Design review of a minibinder for a RelE/ParE family toxin

Target, a bacterial RelE/ParE family toxin from a type II toxin-antitoxin system: MHTIVETPVFMRSAKDARVTEAELDHIKDFLAHNPTAGDEMPGTGGARKVRFAARGKGKSGGYRVITFYSGEDIPVFLLDVYAKGEKIDLTQDEKNILRNILREIVETYRRTSS

Starting binder, 68 residues: NDIKELKKLLMKASQVLVYMSFDIIANGKFDLLSEEEKKEVLALVKRRRKIMKDAYKDYLEFLKELEQ

Co-folded model of the target and the binder:
């Protein structure tokens, strides 16, 4: 079971996508036990897109959660969430930038936990 | 300090993800969309910009709490 870290963008994106508290609790619990879930975004060094079903009447599709996880001593970071059907892809330049940032996150986190 | 640096890096990572919303416009594919699809893209871009603005305010409030 891993620590889950919610980012400010994730929290605001969840409100915008109308993720319910029950859905959010499910997402966090699942990812805490399954940190490698979803499809790794190639070239990012550990960012993943994880699919979750929407719950409740009148909802269809679901959510896509963008996570980052790189090893047992690192939390699962929740970077973003959006509703299914939003067309979002990273360019190669964006992947390169993200990979470098995520590497720095790991290095910085390890300093704070030592 | 390292906690402030970590939060800054997380905001940067999220900012890259927000740029994903703009790639359709930047790649010239926007003009190939139907009028309904164009409205949806523009609404999405506006929503994503607001999310980032509000998240940045939340981040600044967090930094103030750390400096106490």
């Amino acid at each position: 079971m891993h620590t889950i870290v919610e980012t400010p963008v994730f929290m605001r994106s969840a409100k915008d996508a109308r993720v319910t508290e029950a859905e959010l609790d499910h997402i966090k619990d699942f990812l805490a036990h399954n940190p490698t879930a979803g499809d790794e975004m190639p070239g990012t060094g550990g960012a993943r897109k994880v699919r979750f079903a929407a719950r409740g009447k009148g909802k269809s599709g679901g959510y896509r959660v963008i996570t980052f996880y790189s090893g047992e001593d690192i939390p699962v970071f929740l970077l973003d969430v959006y509703a299914k059907g939003e067309k979002i892809d990273l360019t190669q330049d964006e992947k390169n930038i993200l990979r470098n940032i995520l590497r720095e996150i790991v290095e910085t986190y390890r300093r704070t936990s030592s | 300090n390292d906690i402030k640096e970590l939060k800054k890096l997380l905001m940067k990572a999220s900012q890259v993800l927000v740029y994903m919303s703009f790639d359709i416009i930047a790649n010239g594919k926007f003009d190939l969309l139907s009028e309904e699809e164009k409205k949806e893209v523009l609404a999405l871009v506006k929503r994503r910009r607001k999310i980032m603005k509000d998240a940045y305010k939340d981040y600044l409030e967090f930094l103030k709490e750390l400096e106490q």

The site combined a hydrophobic surface with charged edges. Binder helix 1 lay along the target's C-terminal helix, from E94 to T112, and reached strand residues I66, F77 and L79. Binder helix 2 covered target P8, V9 and S13 and formed salt bridges with target R12, D16, D80 and E86. All structures and edit effects here were computed from predictions of the complex, not measured.

Round 1. L6I, L10N, K12M and L17A heavily underperformed the starting baseline in silico. No reliable pose emerged. The three leucines had covered target I105, Y109, F77, I66 and L79, while K12 lay against target I101. Stripping so much hydrophobic packing from helix 1 was a plausible cause.

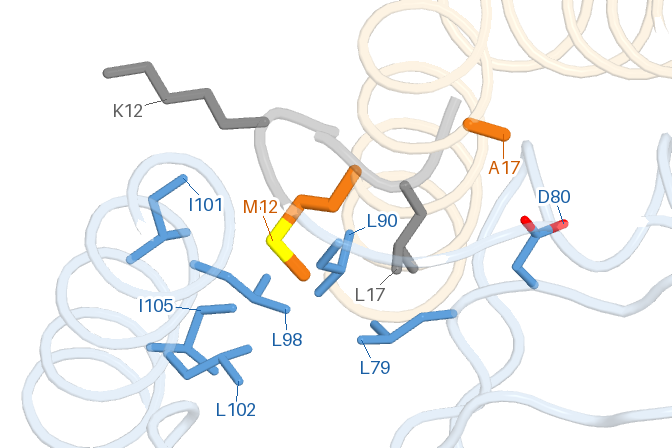
L17A and K12M overlaid on the earlier pose near target L79 and I101, with old side chains gray, new ones orange and target residues blue. In every panel, a dashed line is a polar contact in that particular model; only those that persist from model to model count as bonds in the text.

Round 2. L10Q, L44F, R49K and D54E outperformed the baseline in silico and were carried forward together. Q10 kept target F77 but traded I105 for T7, a polar neighbour that may suit an amide. F44 and E54 retained contacts with target E86 and R12 respectively, and position 49 still had no stable partner. Binder K7 also gained target P8. No single edit could be credited.

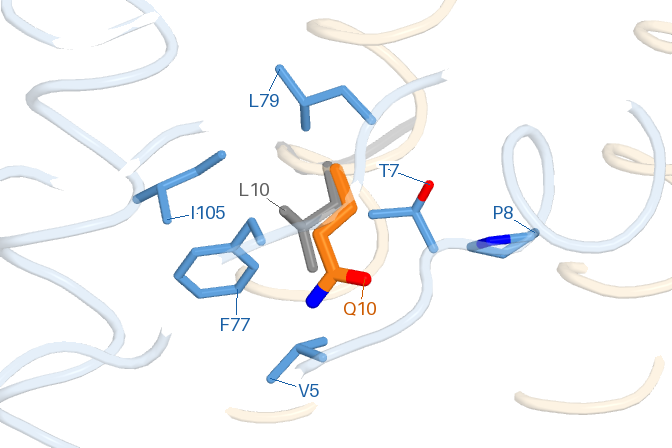
L10Q beside target T7, F77 and I105.

Round 3. With D2N, S14N, M20E and S21A, the design was far less likely to bind, by the model. Its placement became uncertain. N2 removed the charge that paired with target R111, and N14 enlarged a serine hydrogen-bonded to the target L79 backbone. E20 put an acid where methionine had met target I88, D89 and L90, possibly inviting repulsion.

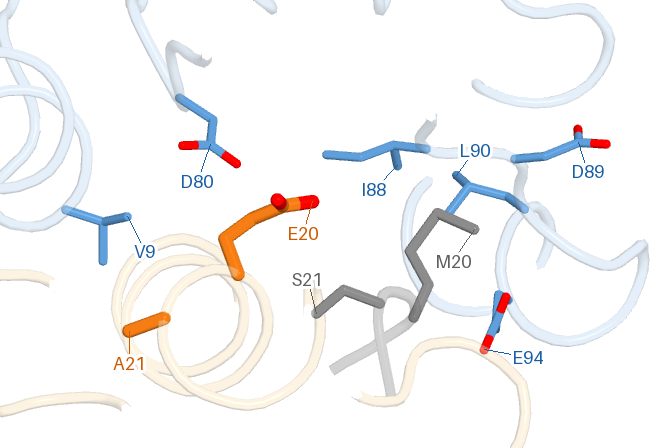
M20E and S21A overlaid on the earlier pose near target I88, D89 and L90.

Round 4. L9F, Q10P and R47L underperformed by a wide margin in silico. The model found no dependable pose. Proline probably disrupted helix 1 opposite target T7 and F77, just beside L9's packing against target E104 and I105. Leucine at 47 could not replace the arginine's salt bridges to target D16 and E86.

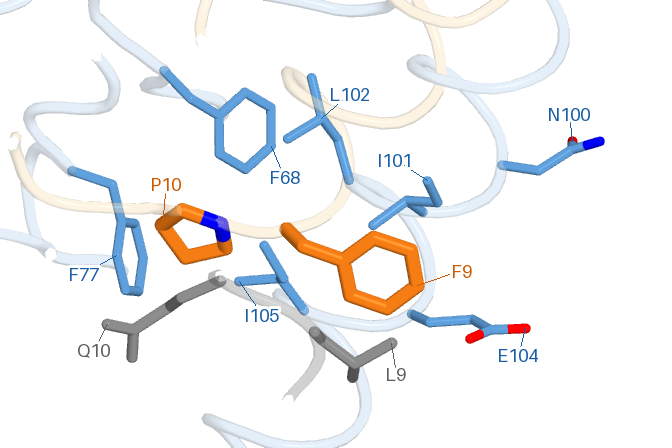
Q10P and L9F overlaid on the earlier pose near target F77, E104 and I105.

Round 5. D2Y, S14P and R47Y left the design much less likely to bind, by the model. The complex was unresolved. The tyrosines removed charges that had paired with target R111, D16 and E86. Proline threatened both helix 1 and the hydrogen bond from S14 to the target L79 backbone.

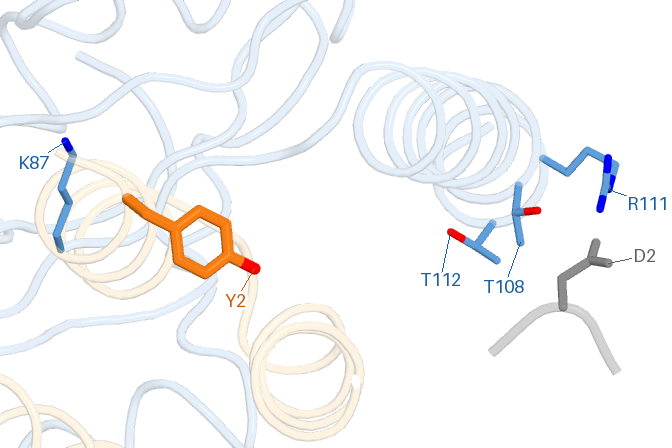
D2Y overlaid on the earlier pose near target R111 and T112.

Round 6. D2N, L6I, I51M and D58E greatly underperformed in silico. No convincing pose remained. These edits were chemically modest, but N2 gave up the charge pairing with target R111, and I6 changed the shape facing target I105 and Y109. M51 and E58 lengthened side chains already touching target R12. Several small mismatches may have added up.

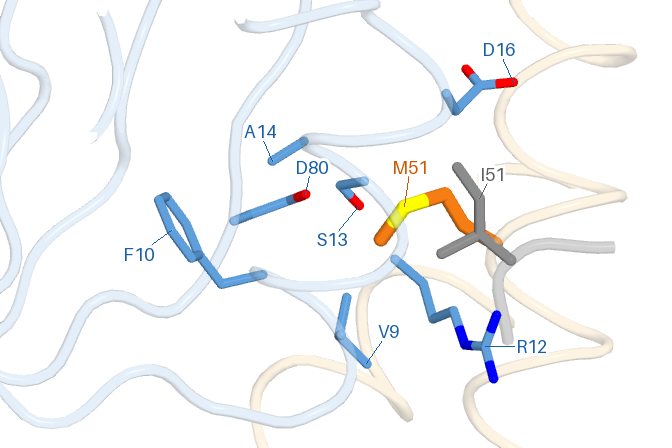
I51M overlaid on the earlier pose near target R12, S13 and D16.

Round 7. The model rated L9F, V16A and L17M far less likely to bind. It could not place the binder reliably. L9 had met target E104 and I105, V16 target E94, and L17 target I66, L79 and L90. All the replacements were nonpolar, suggesting that shape mattered here as well as hydrophobicity.

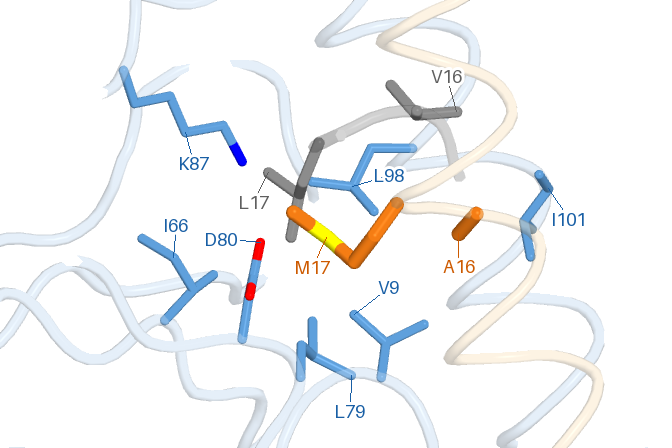
L17M and V16A with target I66, L79 and L98.

Round 8. E40K, E54D and A55G strongly underperformed in silico. The pose was indeterminate. E40 had no lasting target contact, and D54 restored the starting residue beside target R12. Glycine was the likeliest culprit, since it removed the methyl group against target P8 and V9 and tends to loosen helices.

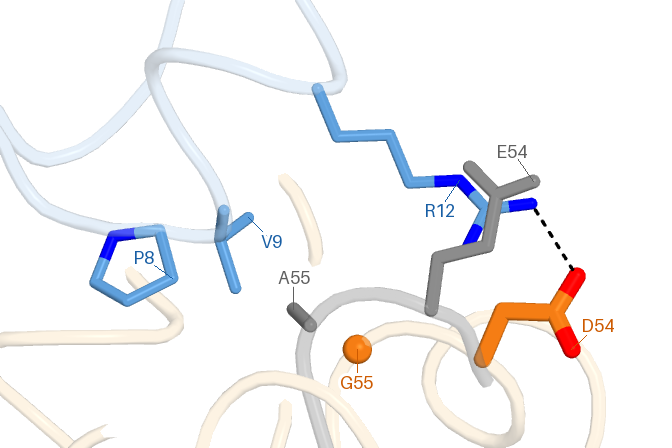
E54D and A55G beside target P8, V9 and R12.

Round 9. K12E, M20A and D23N made the design far more likely to bind, by the model, and became the baseline. D23 had sat near the like charge of target E94, whereas neutral N23 hydrogen-bonded to E94 and to the target D89 backbone. A20 kept only target L90, perhaps making room for that approach, and E12 still touched target I101. Binder S14 gained a hydrogen bond to target T7, and L17 reached target D80. Replacing repulsion with hydrogen bonds was a persuasive explanation, though not tested alone.

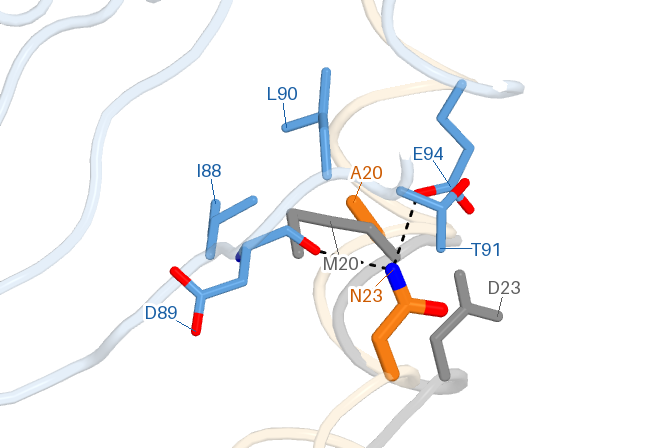
M20A and D23N beside target D89, L90 and E94.

Round 10. D2S, N23F, E54Y and A55S severely underperformed the new baseline in silico. No trustworthy pose resulted. Phenylalanine could not make N23's hydrogen bonds to target D89 and E94, and S2 could not form a salt bridge with target R111. On helix 2, Y54 removed an acid beside target R12, while S55 brought a hydroxyl to nonpolar target P8 and V9.

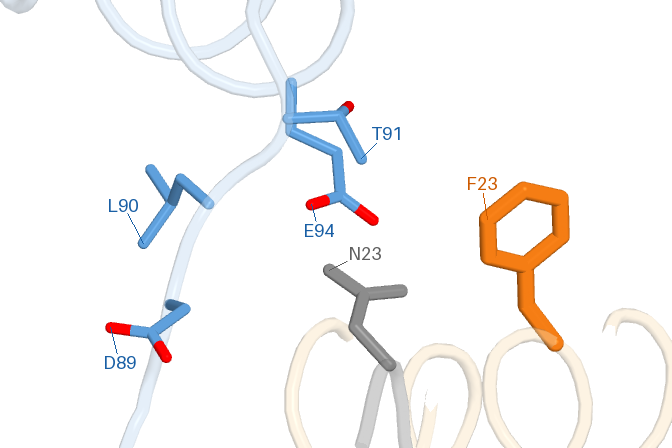
N23F overlaid on the earlier pose near target D89 and E94.

Round 11. D2E, L9E, R48P and E54P yielded a design far less likely to bind, by the model. Its position was undefined. E9 put a charge where leucine had met target I101, E104 and I105. Both prolines probably distorted helix 2, and P48 also removed the side chain bonded to target S13 and D80. Any effect of the milder D2E was obscured.

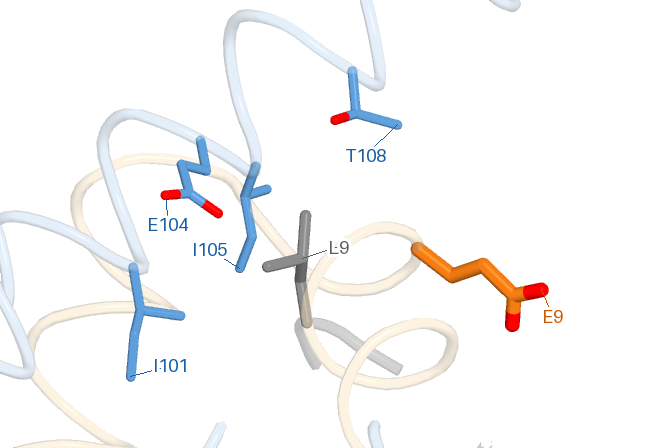
L9E overlaid on the earlier pose near target I101, E104 and I105.

Round 12. V16I, A20S and I51V performed about level with the baseline in silico and were not kept. I16 added target I97 to its contact with E94, S20 stayed against target L90, and V51 still met target R12, S13 and D16. These positions apparently tolerated small changes in size.

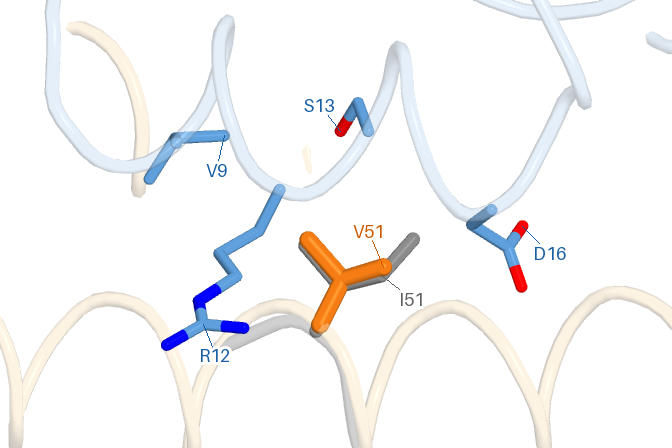
I51V beside target R12, S13 and D16.

Round 13. K7A, V16I, I51V and E54D left the design about as likely to bind, by the model, so the baseline stood. I16 and V51 behaved as before. A7 lost target P8, suggesting that contact was dispensable. D54 retained target R12, which binder A55 now touched too. This tolerance of E54D strengthened the suspicion of A55G in round 8.

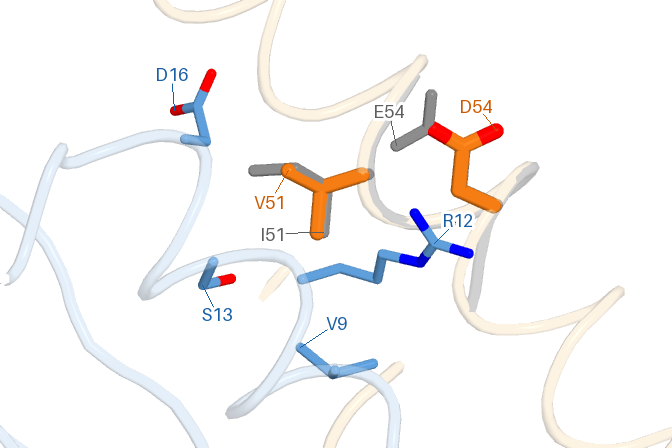
I51V and E54D beside target R12, S13 and D16.

Round 14. L6I, E12A and V18F underperformed in silico. I6 kept target T108 and Y109 but lost I105. A12 still touched target I101, while F18 found no stable partner. Binder S14 lost its hydrogen bonds to target T7 and L79, and L17 lost target D80, suggesting that helix 1 sat less well. L6I had now appeared in three unsuccessful variants, though never alone.

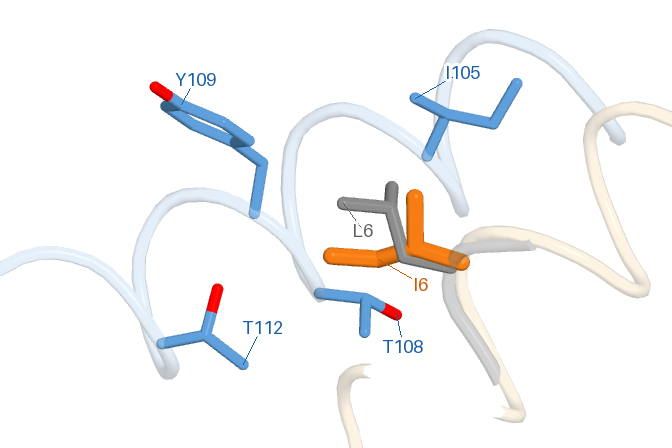
L6I beside target I105, T108 and Y109.

Round 15. By the model, Q10F, Q15K, A20M and F44L made binding much less likely. F10 added target L79 and I105, M20 regained target I88 and D89, L44 lost target Y82, and K15 stayed clear of the target. Binder K7 and M11 lost target P8 and E12 lost target I101, while contacts appeared at I3, E54 and D58. The bulkier residues may have shifted helix 1, but the contacts did not readily explain so large a drop.

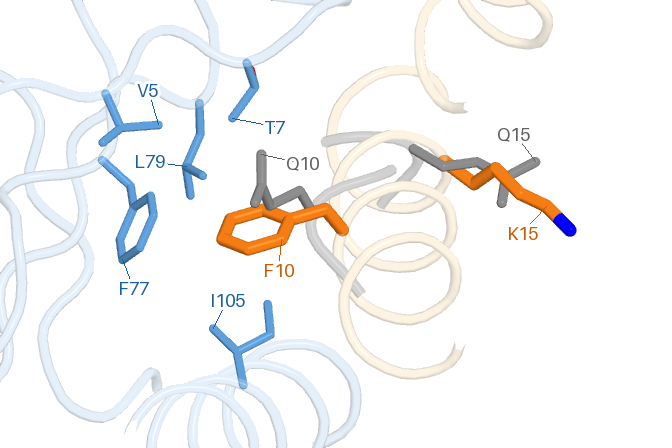
Q10F and Q15K with target T7, F77, L79 and I105.

Round 16. K7Y, Q10L and E54D roughly matched the baseline in silico and were not adopted. Y7 left target P8 and only grazed target V5. L10 added target I105 to T7 and F77, D54 kept target R12, and other helix 1 contacts were both gained and lost. Leucine thus seemed to serve about as well as glutamine, cautioning against crediting L10Q for round 2.

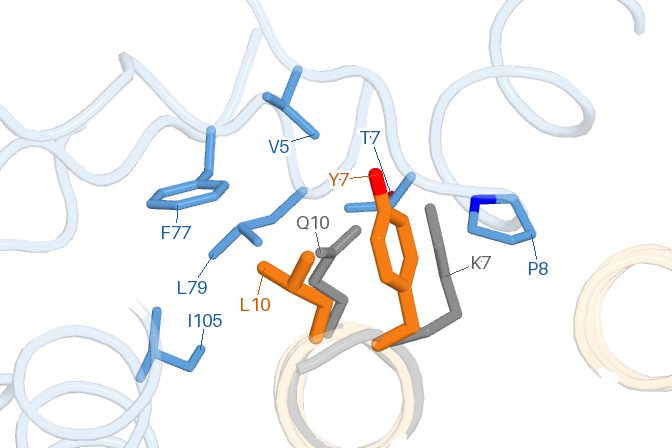
Q10L and K7Y near target V5, T7, P8 and F77.

Round 17. A13L, F44K and D58I were far less likely to bind, by the model. No clear pose was found. A13 had lightly touched target L79, L98, I101, L102 and I105, an enclosure that may have been too tight for leucine. K44 also removed the ring against target Y82 and E86, and I58 the acid paired with target R12.

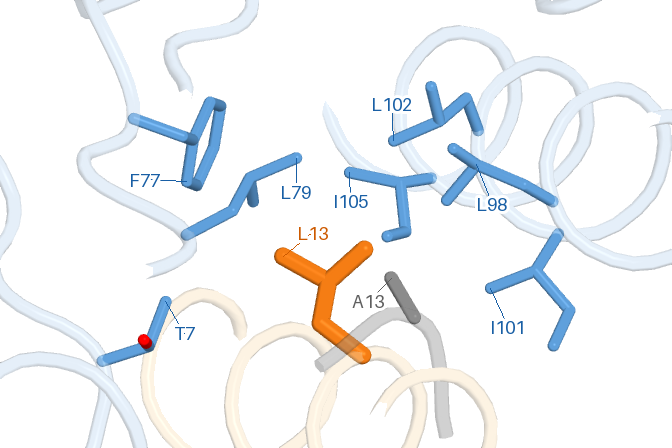
A13L overlaid on the earlier pose among target L79, L98, I101, L102 and I105.

Round 18. E5L, E12N and V16L underperformed drastically in silico. The pose became unreliable. E5 had rested on target T108 near the like charge of target E104, so removing its charge might have been expected to help. E12 had touched target I101, and V16 target E94. Leucine may have fitted position 16 less well than the β-branched valine and isoleucine, but the cause remained unclear.

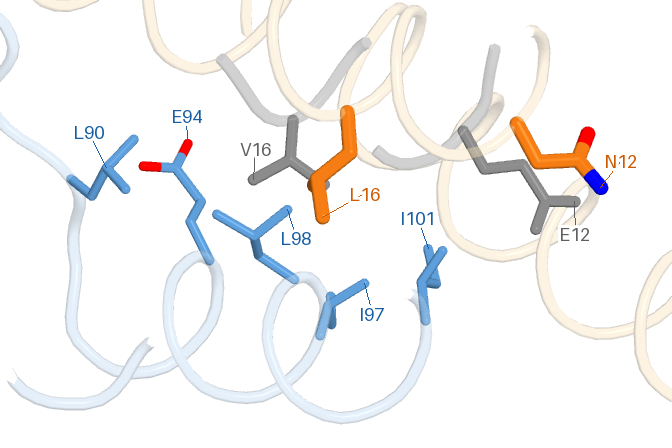
V16L and E12N overlaid on the earlier pose near target E94, I97 and I101.

Round 19. E5L, A13V, S21N and E54R made the design much less likely to bind, by the model. The binder had no settled placement. Valine, like leucine, may have crowded position 13 against target L79 and I101, and R54 put a positive charge beside target R12. S21 had only brushed target I88. E5L recurred, so it also remained suspect.

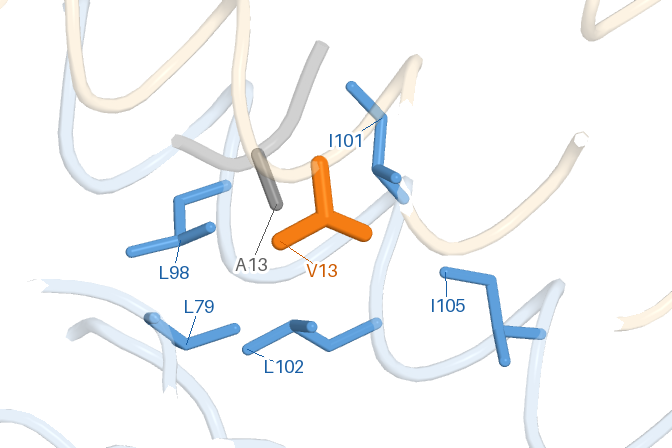
A13V overlaid on the earlier pose among target L79, L98, I101, L102 and I105.

The best design was that of round 9, carrying L10Q, K12E, M20A, D23N, L44F, R49K and D54E. It far outperformed the start in silico, with a confidently predicted interface.

Final binder: NDIKELKKLQMEASQVLVYASFNIIANGKFDLLSEEEKKEVLAFVKRRKKIMKEAYKDYLEFLKELEQ

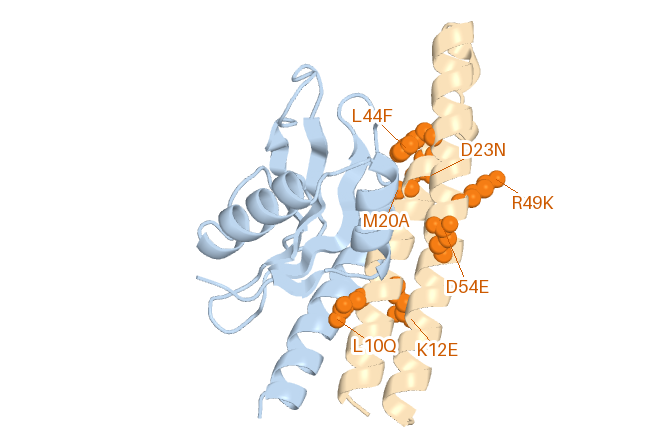
The whole final complex, with the target pale blue, the binder pale orange and side chains that differ from the start as orange spheres.

Because edits came in groups, the preferences of individual positions are inferences. On helix 1, the predictions favored leucines at 6 and 9 against target I105 and its neighbours, and at 17 against target I66, L79 and L90. They favored alanine at 13, serine at 14 to hydrogen-bond with target T7 and the L79 backbone, valine or isoleucine at 16, and glutamine or leucine at 10. Near target D89, L90 and E94, they preferred alanine or serine at 20 with a neutral asparagine at 23. D2, paired with target R111, was present in every successful design.

On helix 2, the predictions favored complementary charges: R47 for target D16 and E86, R48 for target D80, and acids at 54 and 58 for target R12. Packing came from F44 against target Y82 and E86, isoleucine or valine at 51, and M52 and A55 over target V9. The predictions argued against proline or glycine within the helices, extra bulk at 13, acids facing target D89 and E94, and the loss of salt bridges. Added hydrophobic contact alone did not bring better predicted binding.